# A nanobody against a TetR-like domain, mutant by mutant

The starting design is a 123-residue nanobody that lies across the helices of its target, a TetR-like C-terminal domain-containing protein from Micromonospora.

Target sequence: TAWRDYARRHPGRYPAAQRVPDPADPEHVAAGRRALDTVYAILRGYGLTGDAAVDAARLFRSAVHGFITLEAAGGFGLPRGIDRSFDQLVAALDTAYRDWRS

Starting nanobody: QVQLVETGGGLVQAGGSLRLSCVASGGSDIILRQGWFRQAPGKERDFVAGILVLFGITYYQDSVKGRFTISRDNAKNTVYLQMNSLKPEDTAVYYCKALGVRLGPGVRLYTVWGRGTLVTVSS

All structures and outcomes here are computed predictions, presumably reasonable guesses rather than measured results. Numbering is sequential along each chain and follows no antibody scheme.

The nanobody's CDR2 loop rests on a hydrophobic patch of the target that includes Phe60, Val64, Ile68 and Phe86. CDR1 and CDR3 cover target Thr38 and Ile42, and CDR3 continues past target Gly45 and Tyr46. Binder Arg33 and Lys97 form salt bridges with target Asp83 and Asp87, while binder Lys65 pairs with target Glu71.

Each mutant is built on, and compared with, the best design so far, called the reference. Mutations always refer to the binder.

## CDR2 and the hydrophobic patch

What happens with p.Leu52Tyr in CDR2 and p.Arg108Gly in CDR3?

Result: The mutant ranks lower and is set aside. Binder Leu52 packs against target Ile68 and Phe86, whereas tyrosine keeps Ile68 and trades Phe86 for Val64. The nanobody shifts, and its Lys65 loses target Glu71. Gly108 only grazes the target, where arginine had no stable contact. Either mutation could be responsible.

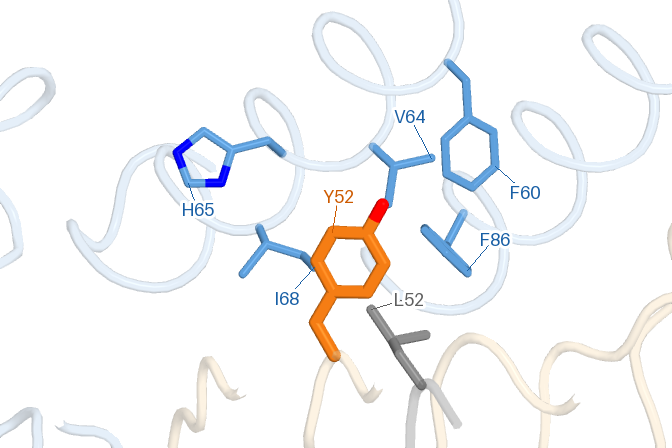
The p.Leu52Tyr site near target Val64, Ile68 and Phe86, with the old side chain gray, the new one orange and target residues blue. Only one of the repeated predictions is pictured each time, with dashes for its possible hydrogen bonds; the description keeps to bonds found in a majority of the models.

How do p.Leu52Ile and p.Ile57Val, both in CDR2, compare?

Result: The ranking is about the same, so the reference stays. Both positions still touch target Ile68, and binder Ile52 retains target Phe86. These similar aliphatic side chains appear to do the same job.

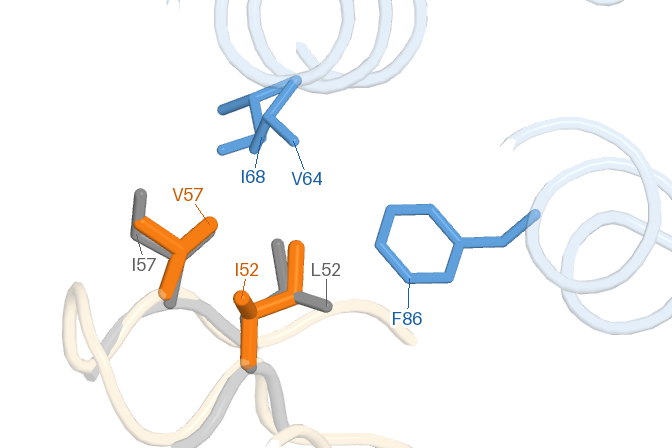
p.Leu52Ile and p.Ile57Val beside target Val64, Ile68 and Phe86.

What comes of pairing p.Ile57Tyr with p.Val107Ile in CDR3?

Result: Little change is expected, and neither is kept. Binder Tyr57 adds target Pro15 and a hydrogen bond to target Glu71, but binder Lys65 loses its salt bridge there. Binder Ile107 keeps valine's contacts and also reaches target Ile42. Gains and losses may cancel.

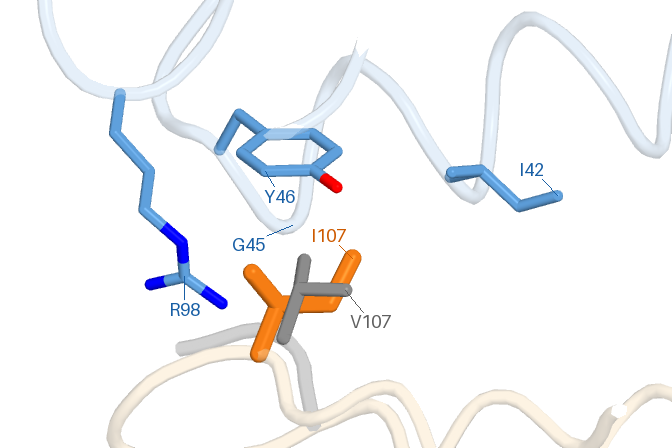
p.Val107Ile among target Ile42, Gly45, Tyr46 and Arg98.

What does p.Phe55Tyr do in CDR2?

Result: It ranks level with the reference and is not adopted. The ring still lies against target Phe60 and Val64 and now meets Trp3 and Ala35 too. Touching more of the target does not automatically improve a design.

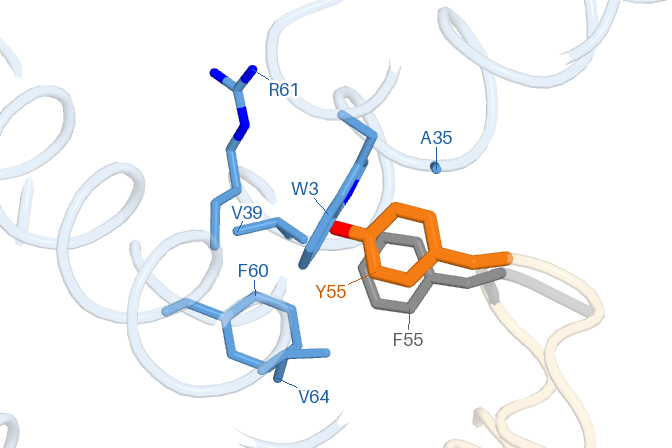
p.Phe55Tyr with target Trp3, Ala35, Phe60 and Val64.

And two CDR2 prolines, p.Leu54Pro and p.Phe55Pro?

Result: The ranking hardly moves, and the reference stands. Position 54 goes from target Thr38 to Ala35, and position 55 from target Phe60 and Val64 to Ala31 and Ala35. In the shifted pose, binder Arg33 loses its salt bridges. New packing by binder Leu32 on target Ile42 and Phe60 may compensate.

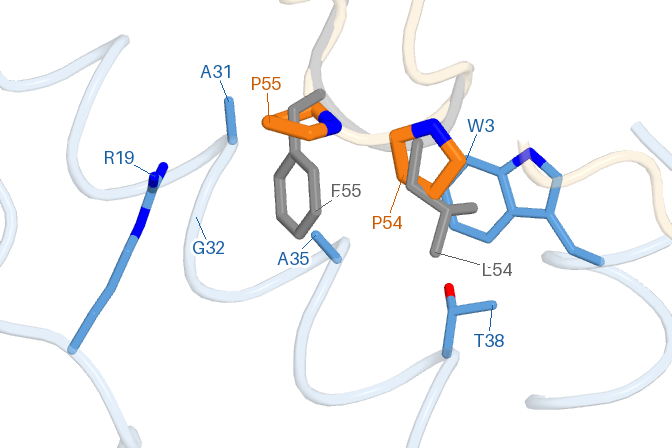
p.Leu54Pro and p.Phe55Pro near target Ala31, Ala35 and Thr38, with the old binder laid onto the new pose.

## The surface around target Thr38 and Ile42

How does the design respond to p.Leu54Ala with p.Val107Ser?

Result: The pair is expected to hurt and is dropped. Binder Ala54 no longer reaches target Thr38. Binder Ser107 stays on target Gly45 and Tyr46, but backbone hydrogen bonds to these replace the one to target Arg98. The pose moves, pulling binder Ile30 off target Ile42 and binder Leu52 off target Phe86. The new polar contacts may not repay the lost packing.

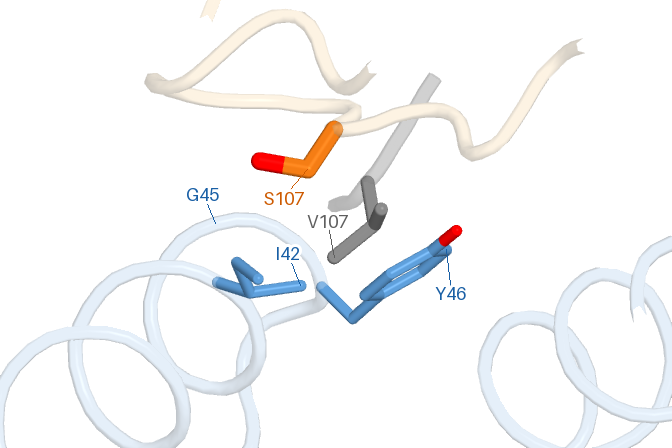
p.Val107Ser beside target Ile42, Gly45 and Tyr46.

What about p.Ile30Pro in CDR1 with p.Val101Ala in CDR3?

Result: This mutant ranks lower, leaving the reference unchanged. Both original side chains pack on target Ile42, and neither replacement does. Binder Pro30 also merely brushes target Thr38, which isoleucine covered. Uncovering this largely hydrophobic surface is a plausible cost.

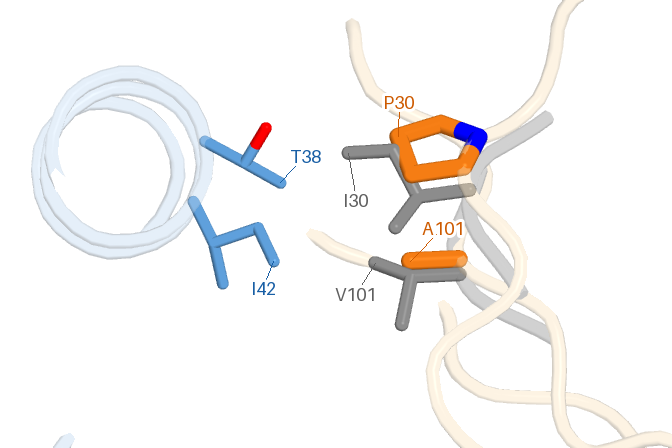
p.Ile30Pro and p.Val101Ala facing target Thr38 and Ile42.

How does p.Leu52Tyr fare alongside p.Leu103Phe in CDR3?

Result: It ranks far lower, and both are discarded. Binder Tyr52 again swaps target Phe86 for Val64, while binder Phe103 holds target Ile42 but loses Ala41. The nanobody shifts, its Ile30 leaves target Ile42, and its Arg108 approaches the like-charged target Arg98. The larger rings may fit poorly in this setting, though their effects cannot be separated.

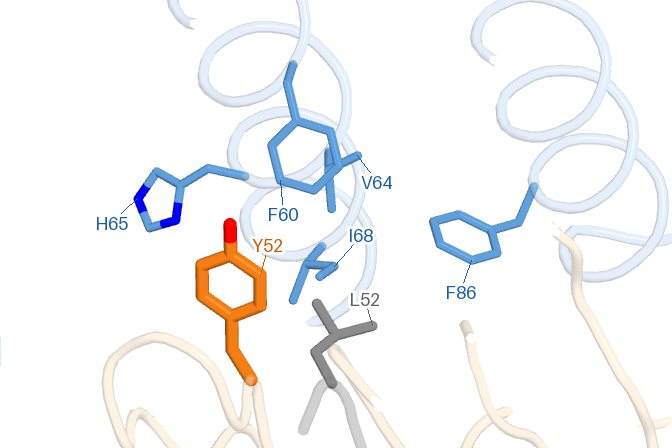
p.Leu52Tyr near target Val64, Ile68 and Phe86.

## CDR2 between target Ala35 and Glu71

What follows from p.Ile57Phe and p.Tyr59Asn in CDR2?

Result: The mutant ranks higher and becomes the reference. Binder Phe57 keeps target Ile68 and adds Pro15. Position 59 leaves target Ile82, and its new amide donates a hydrogen bond to target Glu71, a natural partner for it. The salt bridges from binder Lys65 to target Glu71 and from binder Arg33 to target Asp87 disappear, so both seem dispensable.

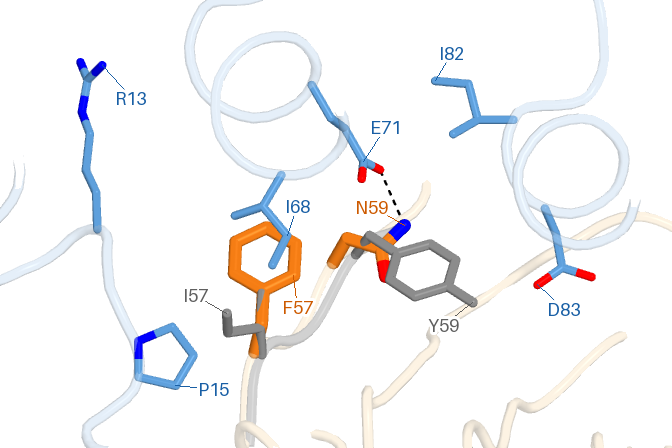
p.Ile57Phe and p.Tyr59Asn with target Pro15, Ile68, Glu71 and Ile82.

What if those positions then receive p.Phe57Thr and p.Asn59Tyr?

Result: The combination is expected to hurt, so binder Phe57 and Asn59 remain. Threonine touches target Ile68 but not Pro15, and tyrosine abandons target Glu71 for Ile82. Binder Arg33 regains target Asp87, which apparently does not make up the difference.

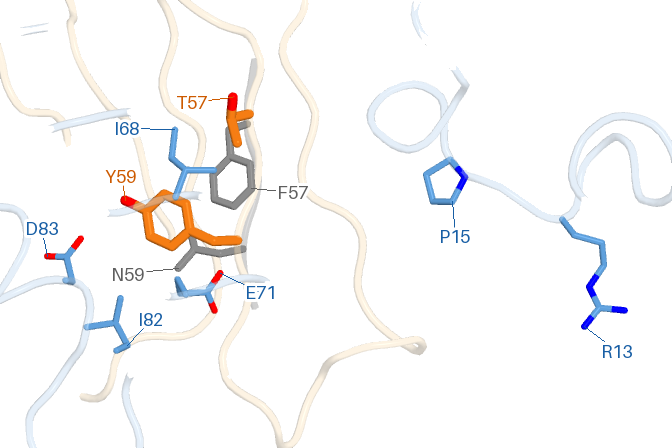
p.Phe57Thr and p.Asn59Tyr with target Pro15, Ile68, Glu71 and Ile82.

What is the effect of the isomer swaps p.Ile30Leu and p.Leu54Ile?

Result: The mutant ranks lower and is not kept. Both positions lose target Thr38: binder Leu30 retains only target Ile42, and binder Ile54 moves to target Ala35. As the pose shifts, binder Phe37 leaves target Asp83. Size is unchanged, which suggests that branching matters at one or both sites.

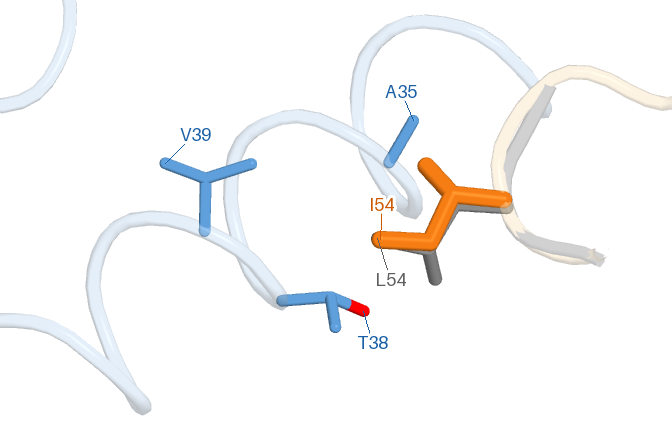
p.Leu54Ile near target Ala35, Thr38 and Val39.

What does p.Leu52Tyr do alone, in a reference carrying Phe57 and Asn59?

Result: It is expected to help and is carried forward. This time the ring keeps both target Ile68 and Phe86, and its hydroxyl bonds to target Glu71. The adjusted pose also brings binder Leu54 onto target Phe60 and binder Leu99 onto target Phe86. The earlier Tyr52 mutants carried Ile57, Tyr59 and a second mutation, so context probably decides whether tyrosine can serve both the hydrophobic patch and the acid.

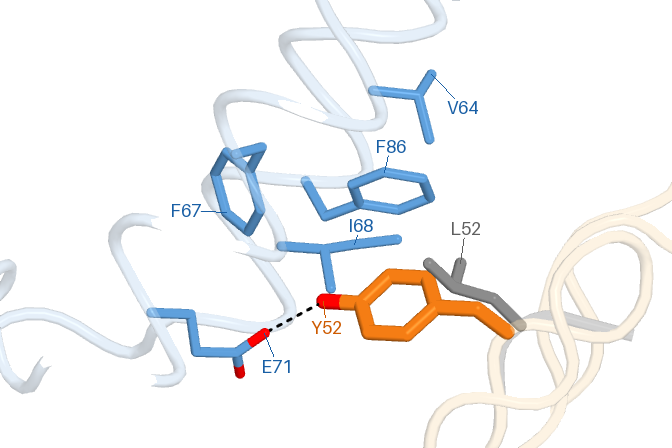
p.Leu52Tyr with target Ile68, Glu71 and Phe86.

With Tyr52 in place, how does p.Asn59Tyr compare?

Result: It ranks far lower, so asparagine stays. The ring still touches target Glu71 but lacks asparagine's hydrogen bond, and the nanobody shifts until its Arg33 pairs with that glutamate. Every mutant combining binder Tyr52 and Tyr59 has ranked lower, suggesting that the two rings are hard to accommodate together.

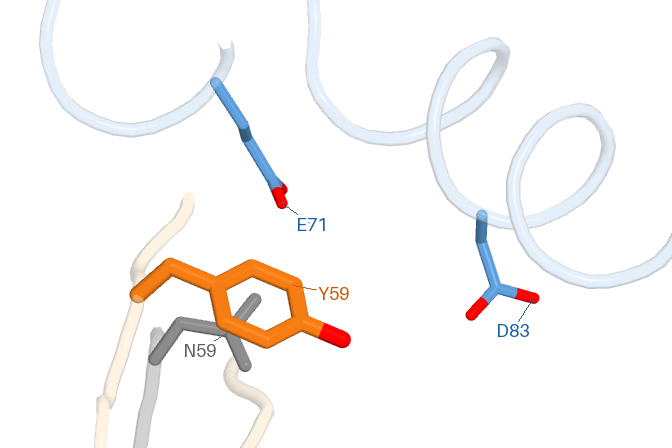
p.Asn59Tyr near target Glu71 and Asp83.

What does p.Leu54Phe bring to CDR2?

Result: This mutation is expected to hurt a great deal and is rejected. Leucine spans target Thr38 and Phe60, while phenylalanine leaves both for Ala35. The pose changes, and binder Phe55 also loses target Phe60. The rigid ring is probably too bulky for leucine's place.

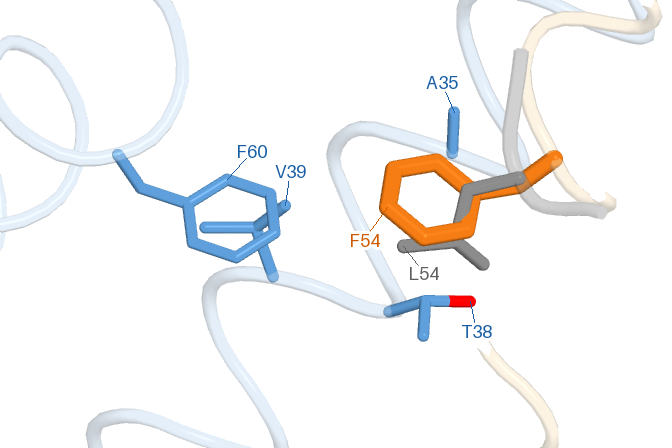
p.Leu54Phe among target Ala35, Thr38, Val39 and Phe60.

How do p.Tyr52Leu and p.Phe57Met fare together?

Result: They rank lower than the reference, which is retained. Binder Leu52 covers target Ile68 and Phe86 but cannot hydrogen-bond to Glu71. Binder Met57 keeps target Ile68 and extends to Tyr14 and Pro15. The packing that binder Leu54 and Leu99 gained with Tyr52 vanishes, consistent with tyrosine supporting the favored pose.

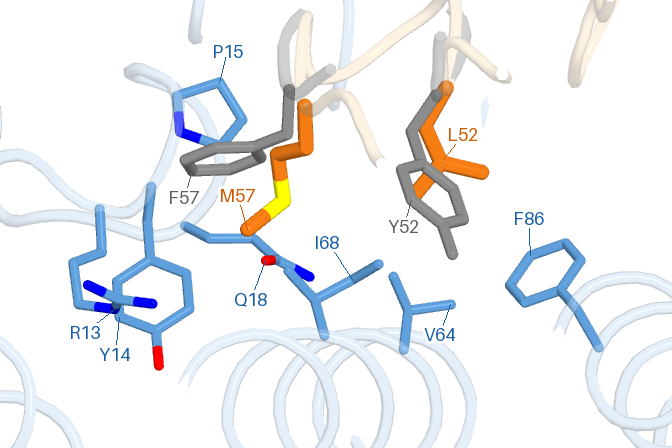
p.Tyr52Leu and p.Phe57Met with target Tyr14, Pro15, Ile68 and Phe86.

## Target Asp83 and the neighboring hydrophobic patch

What happens when p.Arg33Pro in CDR1 accompanies p.Val101Trp?

Result: The mutant ranks far lower and is set aside. Proline gives up arginine's salt bridge to target Asp83 and its packing on Phe86. Binder Trp101 lies against target Ile42 and Phe60, where valine now only grazes Ile42, but the pose shifts and binder Lys97 also loses target Asp83. Leaving that acid without its positive partners is a likely cost, although tryptophan's bulk may contribute.

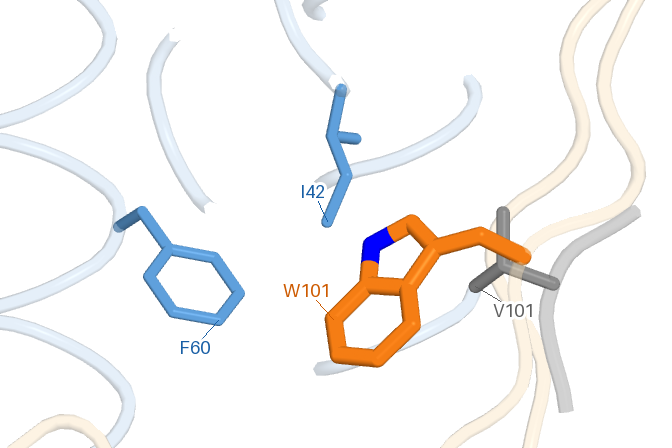
p.Val101Trp beside target Ile42 and Phe60.

What do p.Phe55Val and p.Phe57Ile do to CDR2?

Result: The mutant ranks higher and becomes the reference. Binder Val55 leaves target Phe60 and Val64 and just skims Ile68, which binder Ile57 packs against as phenylalanine did. In the new pose, binder Tyr52 adds packing on target Glu71, while binder Asn59 loses that residue and binder Leu54 loses target Phe60. Smaller side chains may let the loop settle, but the contacts do not clearly explain the gain.

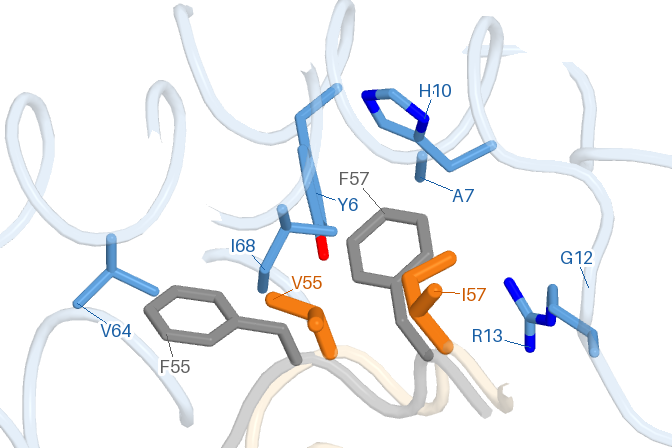
p.Phe55Val and p.Phe57Ile near target Arg13, Val64 and Ile68.

## What this target wants

That mutant is the best design overall. It ranks far higher than the start and has a confidently predicted interface. It carries p.Leu52Tyr, p.Phe55Val and p.Tyr59Asn, with position 57 back at isoleucine.

Best design: QVQLVETGGGLVQAGGSLRLSCVASGGSDIILRQGWFRQAPGKERDFVAGIYVLVGITNYQDSVKGRFTISRDNAKNTVYLQMNSLKPEDTAVYYCKALGVRLGPGVRLYTVWGRGTLVTVSS

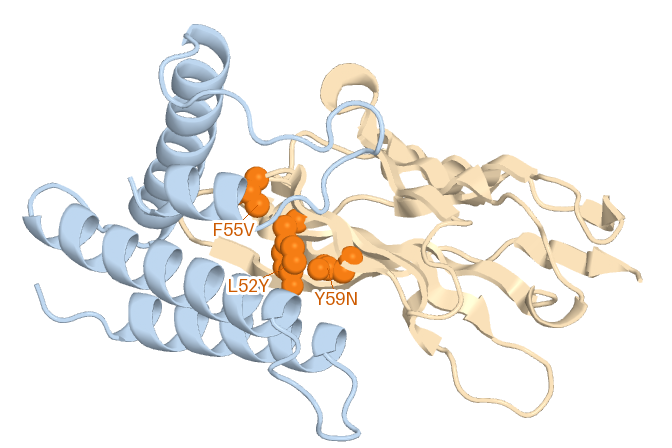
The whole final complex, with the target pale blue, the binder pale orange and side chains that differ from the start as orange spheres.

The predictions favor aliphatic side chains over the target's helices: binder Ile30, Leu54, Val101 and Leu103 around target Thr38, Ala41 and Ile42, and binder Leu99, Val107 and Leu109 along target Gly45, Tyr46, Phe86, Val90 and Ala91. They also favor keeping the positive binder Arg33 and Lys97 opposite target Asp83 and Asp87, though not every salt bridge is needed.

In CDR2, the preferred design uses Tyr52 to cover target Ile68 and Phe86 while hydrogen-bonding to Glu71. That advantage appears with asparagine at binder position 59, even though asparagine ends up without a steady contact of its own. Position 57 suits a hydrophobic side chain against target Ile68, and position 55 needs no ring.

The predictions argue against phenylalanine at binder position 54, tyrosines at both 52 and 59, and uncovering target Ile42. They favor shapes that fit together over side chains that simply touch more of the target.